Side-chain replacements in a minibinder against a Flavobacterium four-helix bundle protein

The binder covers a mostly helical surface of a four-helix bundle protein from Flavobacterium, where aromatic and aliphatic side chains lie among lysines and aspartates. It is an 84-residue minibinder whose third helix supplies most of the interface, with support from the first two. All structures and effects on binding described here come from a computer model, and none is measured.

Target sequence: MKINLKLTYDQIFAVSKLTHQVYDLPPTVNPNEKEMRSIAYDIADKFMNKYKSIIKKGDVFDKKKTYKMALKFNEAKGLYRIIFDLLGTVNDVYYRAILDRLKNEIEPQIL

Starting binder sequence: MEKLKKKVKEAKEAKDDEEFYFVLKELKAELIKTKAELEEIAKDPKYSKEERETSQEYAELFAANIRQFSIFLKENVKKAEAQQ

The two are predicted to dock like this:
Amino acid sequence: MKINLKLTYDQIFAVSKLTHQVYDLPPTVNPNEKEMRSIAYDIADKFMNKYKSIIKKGDVFDKKKTYKMALKFNEAKGLYRIIFDLLGTVNDVYYRAILDRLKNEIEPQIL
Amino acid sequence: MEKLKKKVKEAKEAKDDEEFYFVLKELKAELIKTKAELEEIAKDPKYSKEERETSQEYAELFAANIRQFSIFLKENVKKAEAQQ
Repeated sequence: MKINLKLTYDQIFAVSKLTHQVYDLPPTVNPNEKEMRSIAYDIADKFMNKYKSIIKKGDVFDKKKTYKMALKFNEAKGLYRIIFDLLGTVNDVYYRAILDRLKNEIEPQIL
Repeated sequence: MEKLKKKVKEAKEAKDDEEFYFVLKELKAELIKTKAELEEIAKDPKYSKEERETSQEYAELFAANIRQFSIFLKENVKKAEAQQ
């Protein structure tokens, strides 16, 4: 089962930046935490590669364009959890708002 | 704008990540230069109100792109250094 998201360039950047915080977390021995981190690393790489692709297309100058990204159900749950847990670390009002909006768009699809 | 388009094409044609990051640094430098030129237009009364407002809008868009590119480059250089 896959969850389809329509994301702007700014949302893709914001997720990439937010998920990069996972690389700074201390080591863990908890098996459930290790699994969640594996999902977070996959999300981080997926969004980073998408952002790189958008730059290569020259699309960074078209802020209205949206991009479809398909996430597995577990990836969507992981992304929701990452945003929920880390949104308070986002100081920029605009980026915080578009991440919060994304969180609210994911929530009903993972119930 | 032509110089910006040329740098985007070079980034698309990059053979590996190292070349891509190098070209992206050059694209960022060109954005900084172009943003400064747009800001001068936005302040210059010889241009119409519409031209000044449009130039300011583009300058703000370029400022946002410069900020994003700076973060992206910093994070990817840091990540590569940690691996190698």

Each design makes one replacement in the template, meaning the best binder up to that point. The starting sequence is the first template.

(1) Methionine in place of Glu75, on helix 3, is predicted to strengthen binding greatly. The glutamate only grazes target Lys17 and His20. Methionine lies against both, reaches target Ser16 and Met48, and makes a backbone hydrogen bond with His20. A flexible, uncharged side chain probably settles into this patch more easily than a carboxylate, which is costly to strip of water. This design becomes the template.

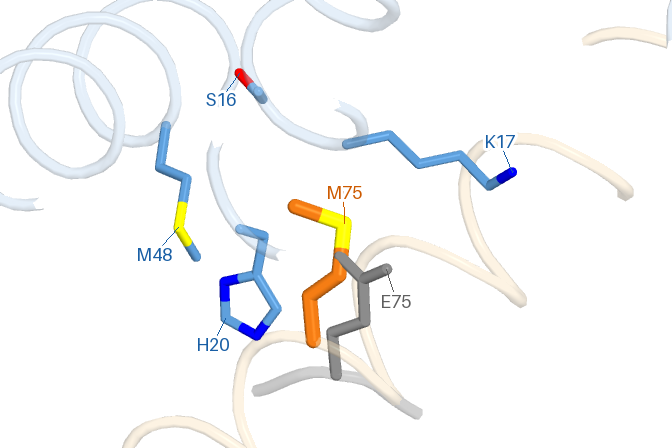
Methionine (orange) in place of binder Glu75 (gray), with target Ser16, Lys17, His20 and Met48 in blue. Here and below, any dashes link polar atoms that lie close in one sampled model; the text counts only contacts that most of the models share.

(2) With tryptophan in place of Ala11, on helix 1, the design is far less likely to bind, by the model. Alanine sits just within reach of target Lys56. Tryptophan rests on target Ile55, while binder Phe20 loses its contact with that residue, suggesting that the large ring crowds out existing packing. Ala11 stays.

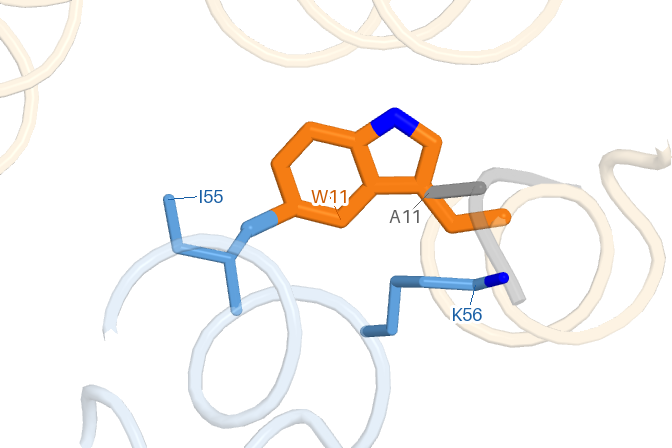
Tryptophan in place of binder Ala11, beside target Ile55 and Lys56.

(3) Tryptophan in place of Phe72, on helix 3, is predicted to weaken binding sharply. Phenylalanine nestles against target Met48 and Tyr51 in the middle of the interface. The model cannot place the variant reliably, so its contacts are unknown, but the indole may be too large for this space. The template keeps Phe72.

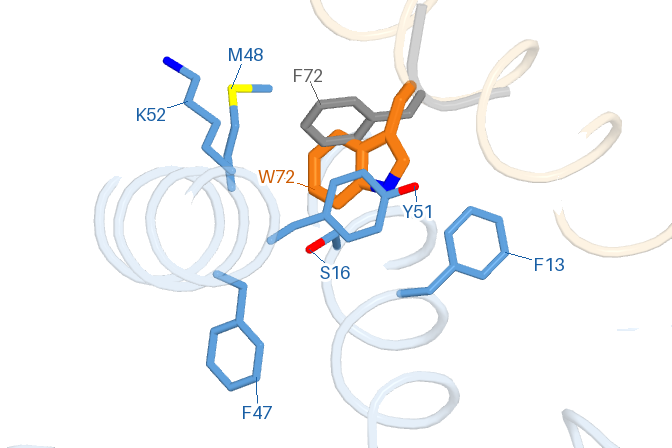
Tryptophan in place of binder Phe72, among target residues including Phe13, Met48, Tyr51 and Lys52.

(4) Proline in place of Gln68, on helix 3, makes the design much less likely to bind, by the model. Glutamine lies against target Tyr9, Phe13 and Tyr51 and forms hydrogen bonds with target Asp10, Tyr51 and Tyr95. No dependable complex emerges for the variant, which is set aside. Proline lacks the side-chain amide and probably also distorts the helix.

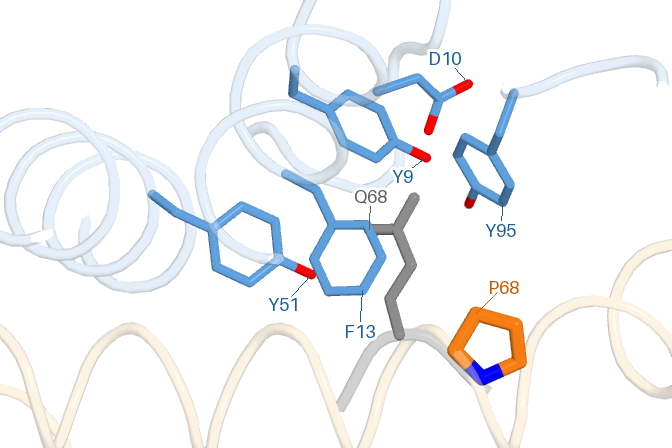
Proline in place of binder Gln68, overlaid on the template's pose, with target Tyr9, Asp10, Phe13, Tyr51 and Tyr95.

(5) Tyrosine in place of Lys79, near the end of helix 3, is predicted to weaken binding greatly. Lysine runs alongside target Tyr23 and forms a salt bridge with target Asp45. The variant's position on the target is uncertain, but a neutral ring cannot supply that charge pairing, which may explain the loss. Lys79 is retained.

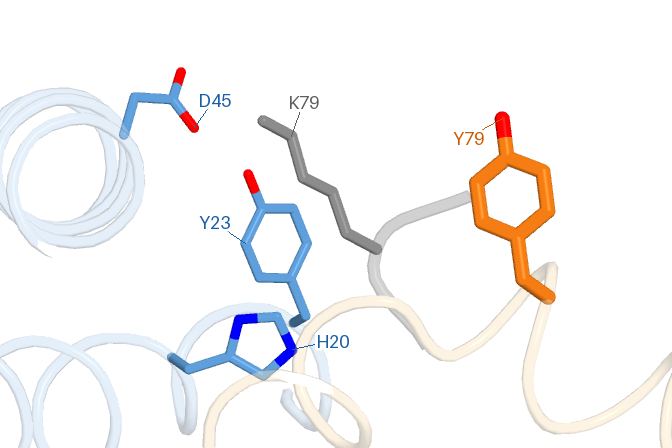
Tyrosine in place of binder Lys79, overlaid on the template's pose, with target His20, Tyr23 and Asp45.

(6) With histidine in place of Ala64, on helix 3, the design is more likely to bind, by the model. Alanine makes no lasting contact with the target, whereas histidine meets target Tyr9 and forms a hydrogen bond with target Asp10. These gains from a compact polar ring appear to outweigh a lost contact between binder Asn65 and target Phe61. His64 joins Met75 in the template.

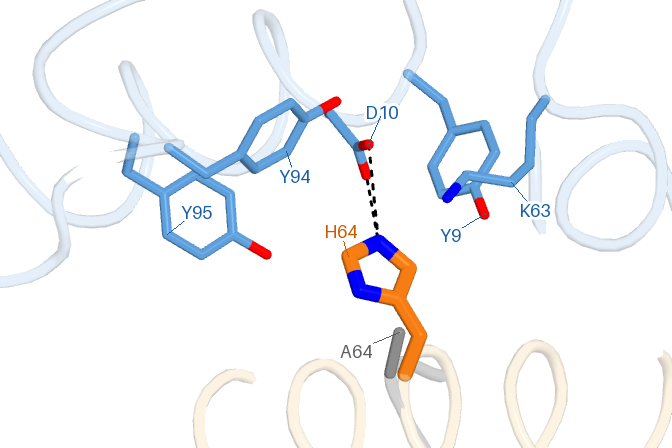
Histidine in place of binder Ala64, near target Tyr9, Asp10, Lys63, Tyr94 and Tyr95.

(7) Leucine in place of Phe20, on helix 2, is predicted to weaken binding severely. The phenyl ring covers target Lys52, Ile55 and Lys56, where the lysines' hydrocarbon stems can extend the nonpolar surface of the isoleucine. The model finds no trustworthy arrangement for the variant. Leucine is also hydrophobic but may lack the reach and flat face to span this patch, and Phe20 stays.

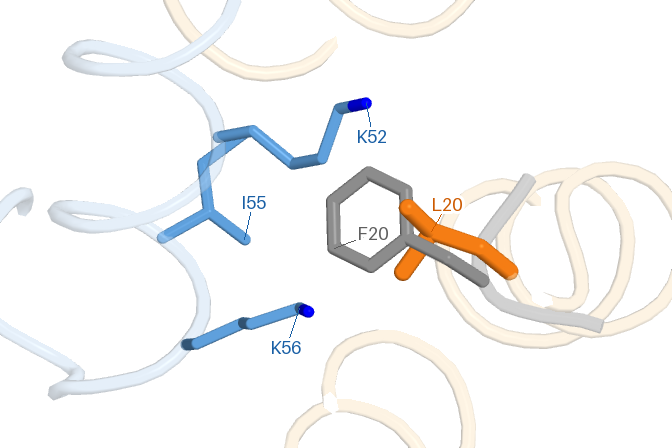
Leucine in place of binder Phe20, overlaid on the template's pose, with target Lys52, Ile55 and Lys56.

(8) Isoleucine in place of Leu4, on helix 1, leaves predicted binding about the same. Leucine has no consistent partner on the target, while isoleucine touches target Phe61. Binder Leu31, Leu61 and Phe62 already meet that ring, so further contact may add little. The replacement is not carried forward.

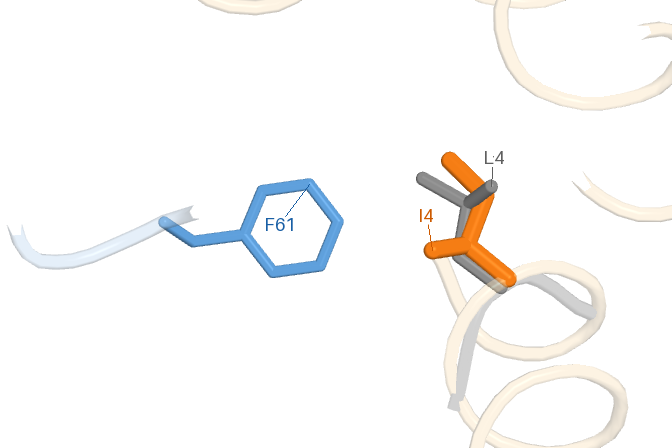
Isoleucine in place of binder Leu4, beside target Phe61.

(9) Methionine in place of Asn76, on helix 3, is predicted to strengthen binding. Asparagine does not engage the target consistently. Methionine brushes target Met48 and Lys52, and binder Lys79 now also rests on Met48. The longer, nonpolar side chain may help enclose this hydrophobic patch, although such light contacts explain the gain only in part. The template now carries His64, Met75 and Met76.

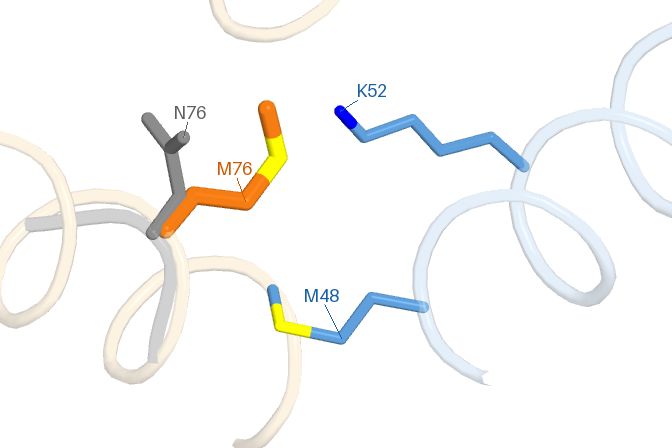
Methionine in place of binder Asn76, near target Met48 and Lys52.

(10) With isoleucine in place of Val77, on helix 3, the design is about as likely to bind as the template, by the model. Neither residue keeps contact with the target, so the extra carbon presumably has nothing to act on across the interface. Val77 remains.

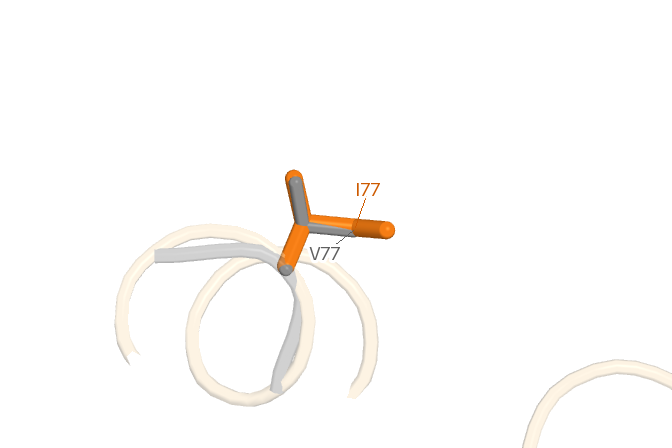
Isoleucine in place of binder Val77, with no target residue close enough to be drawn.

(11) Tyrosine in place of His64 is predicted to weaken binding. Histidine lies against target Tyr9 and Asp10 and is hydrogen-bonded to the aspartate. Tyrosine keeps the Asp10 interactions and adds a hydrogen bond to target Tyr95, but gives up Tyr9. Packing is also lost between binder Gln68 and target Tyr9, and between binder Phe69 and target Tyr51. The longer side chain seems to gain its bond at its neighbours' expense, and His64 is kept.

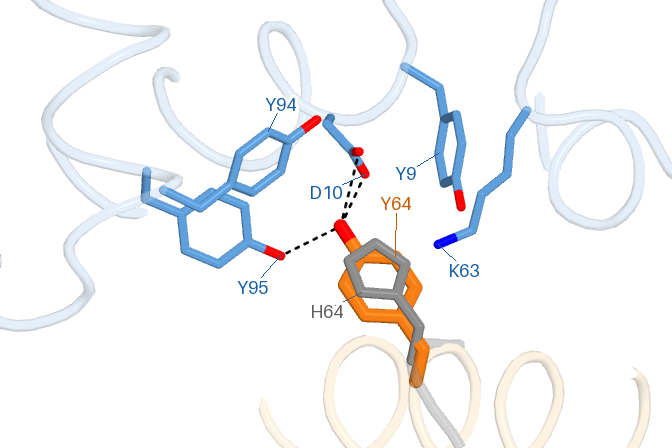
Tyrosine in place of binder His64, near target Tyr9, Asp10, Lys63, Tyr94 and Tyr95.

(12) Arginine in place of Gln68 makes the design less likely to bind, by the model. Arginine still meets target Tyr9 and Phe13 and forms a salt bridge with target Asp10, but lacks glutamine's hydrogen bonds to target Tyr51 and Tyr95. Binder His64 also loses its bond to Asp10, and binder Asn65 its bond to Tyr9. The new charge pair apparently cannot make up for this network, even with Asn65 now bonded to the backbone of target Val60. Gln68 stays.

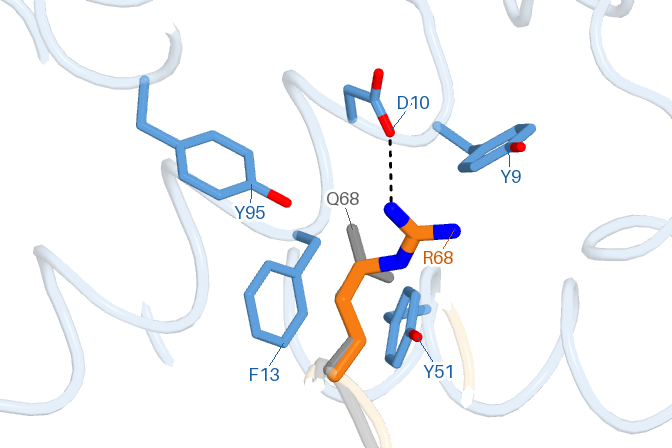
Arginine in place of binder Gln68, among target Tyr9, Asp10, Phe13, Tyr51 and Tyr95.

(13) Leucine in place of Phe72 has little effect on predicted binding. Leucine preserves the contacts with target Met48 and Tyr51 and drops the one with target Lys52, which binder Met76 now meets more fully. A few neighbouring contacts lapse without evident cost. Taken with design 3, this suggests a site that needs no aromatic ring and has limited room. The template is unchanged.

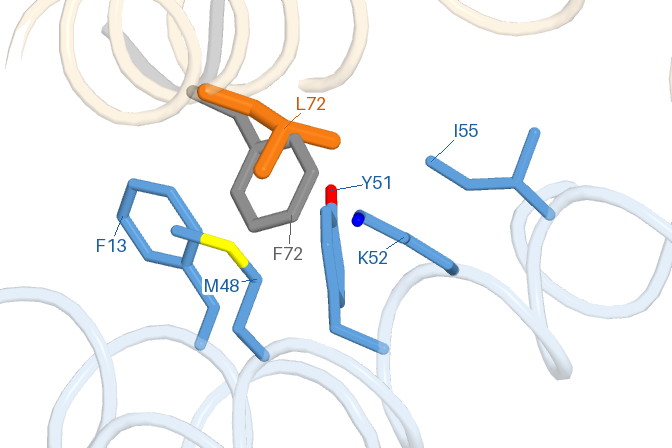
Leucine in place of binder Phe72, among target Phe13, Met48, Tyr51, Lys52 and Ile55.

(14) With alanine in place of Lys12, on helix 1, predicted binding is essentially unchanged. Both residues touch target Lys56, so the long chain and positive charge of the binder's lysine appear dispensable for this contact. The replacement is not adopted.

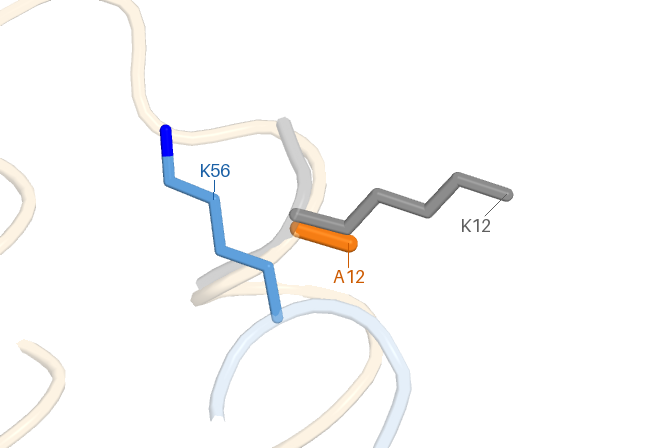
Alanine in place of binder Lys12, beside target Lys56.

(15) Tryptophan in place of Phe20 is predicted to weaken binding. It covers target Lys52, Ile55 and Lys56 as phenylalanine does. Among other small shifts, however, binder Lys12 parts from target Lys56 and binder His64 from target Tyr9. Together with design 7, this suggests that the patch prefers an aromatic face but that the larger ring alters how the binder sits. Phe20 is retained.

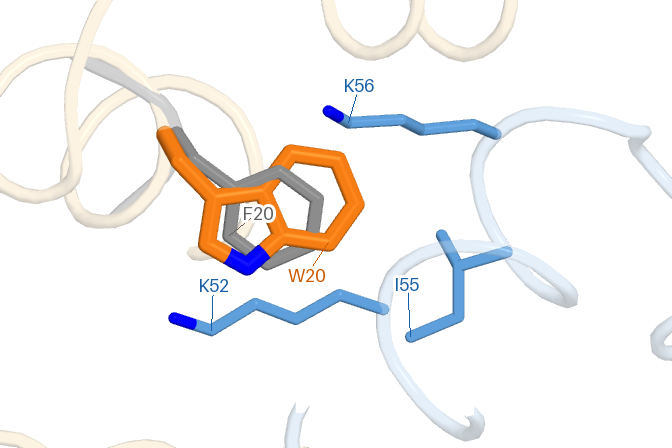
Tryptophan in place of binder Phe20, beside target Lys52, Ile55 and Lys56.

(16) Aspartate in place of Ala11 leaves the design far less likely to bind, by the model. Alanine's faint contact with target Lys56 disappears, aspartate finds no stable partner, and the binder adopts a different pose. The contacts do not reveal why. Since tryptophan also fares poorly here, the position may need a small, uncharged residue, and the template keeps alanine.

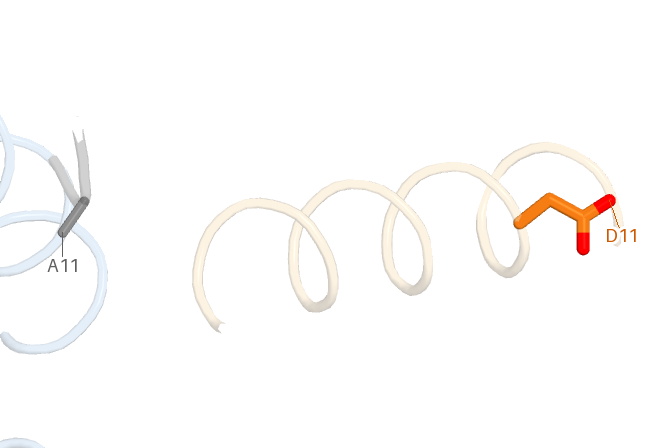
Aspartate in place of binder Ala11, with the template binder overlaid on the variant's pose and no target residue close enough to be drawn.

(17) Valine in place of Phe69, on helix 3, is predicted to leave binding much as it is. Phenylalanine lies against target Tyr51, Ile55 and Val60, whereas valine only skims Tyr51. Binder Asn65 gains a hydrogen bond to the backbone of target Val60, which may compensate, but the contacts do not fully explain why so much packing can be spared. Phe69 remains.

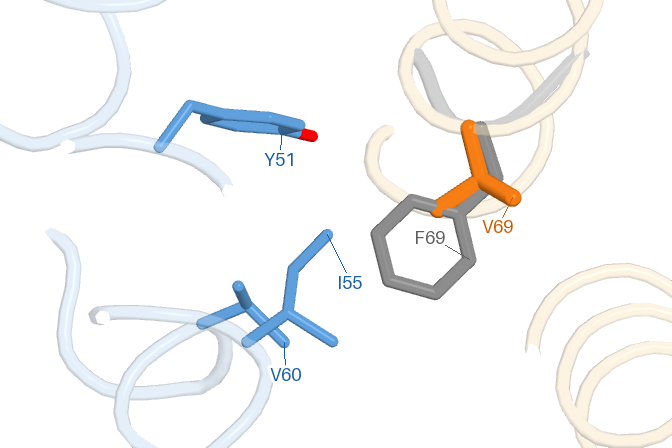
Valine in place of binder Phe69, near target Tyr51, Ile55 and Val60.

(18) With proline in place of Phe72, the design is much less likely to bind, by the model. Phenylalanine contacts target Met48, Tyr51 and Lys52, while the variant cannot be positioned with any certainty. Because leucine is tolerated, loss of the aromatic ring is an unlikely cause. More probably proline, which cannot donate a backbone hydrogen bond, disrupts the main binding helix. The design is set aside.

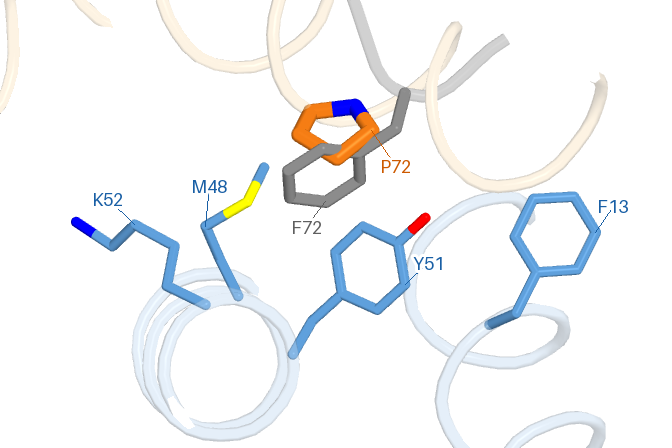
Proline in place of binder Phe72, with target Phe13, Met48, Tyr51 and Lys52.

(19) Phenylalanine in place of Asn65, on helix 3, is predicted to weaken binding. Asparagine forms a hydrogen bond with target Tyr9 and touches target Val60. The ring meets both residues and target Phe61, but cannot make that bond. Binder Leu61 loses contact with Phe61, and binder His64 and Gln68 with Tyr9, so the added bulk seems to displace useful packing. Asn65 stays.

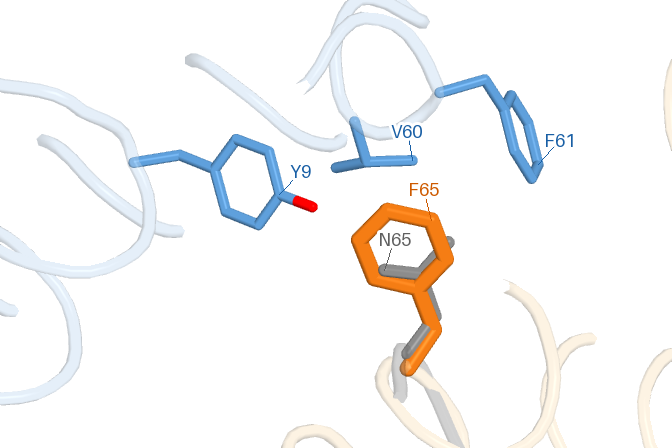
Phenylalanine in place of binder Asn65, near target Tyr9, Val60 and Phe61.

The best design overall is design 9, with histidine in place of Ala64 and methionine in place of both Glu75 and Asn76. By the model, it is far more likely to bind than the starting binder.

Final binder sequence: MEKLKKKVKEAKEAKDDEEFYFVLKELKAELIKTKAELEEIAKDPKYSKEERETSQEYAELFAHNIRQFSIFLKMMVKKAEAQQ

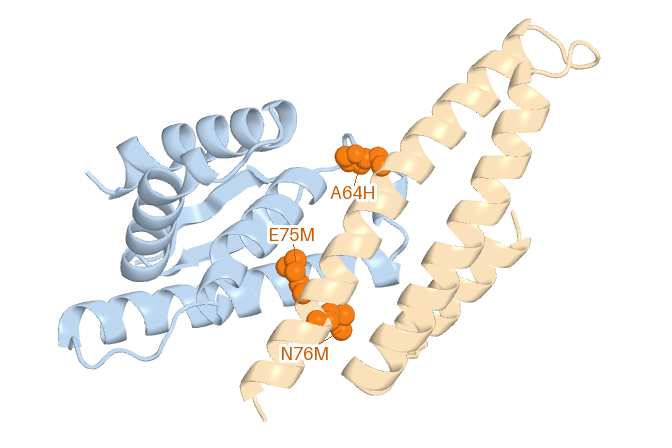
The final complex, with the target in pale blue, the binder in pale orange and the side chains of binder His64, Met75 and Met76 as orange spheres.

Against this target, the predictions favor a binding helix whose chemistry changes along its length. Near target Tyr9 and Asp10, they favor moderately sized polar residues that form hydrogen bonds: binder His64, Asn65 and Gln68. Around target Met48, they favor nonpolar side chains, with phenylalanine or leucine at binder position 72 and methionine at 75 and 76, of which Met75 brings the largest predicted gain. Toward the helix end, they favor lysine at binder position 79, opposite target Asp45. On the supporting helices, the preferred residues are phenylalanine at 20, over target Lys52, Ile55 and Lys56, and alanine at 11.

Binder positions 4, 12, 69 and 77 each tolerate the one replacement tried. The predictions disfavor proline within helix 3, tryptophan at 11, 20 or 72, aspartate at 11, leucine at 20 and tyrosine at 79. They also disfavor side chains larger than those of His64, Asn65 and Gln68, since the ones tried gain contacts of their own while their neighbours lose theirs.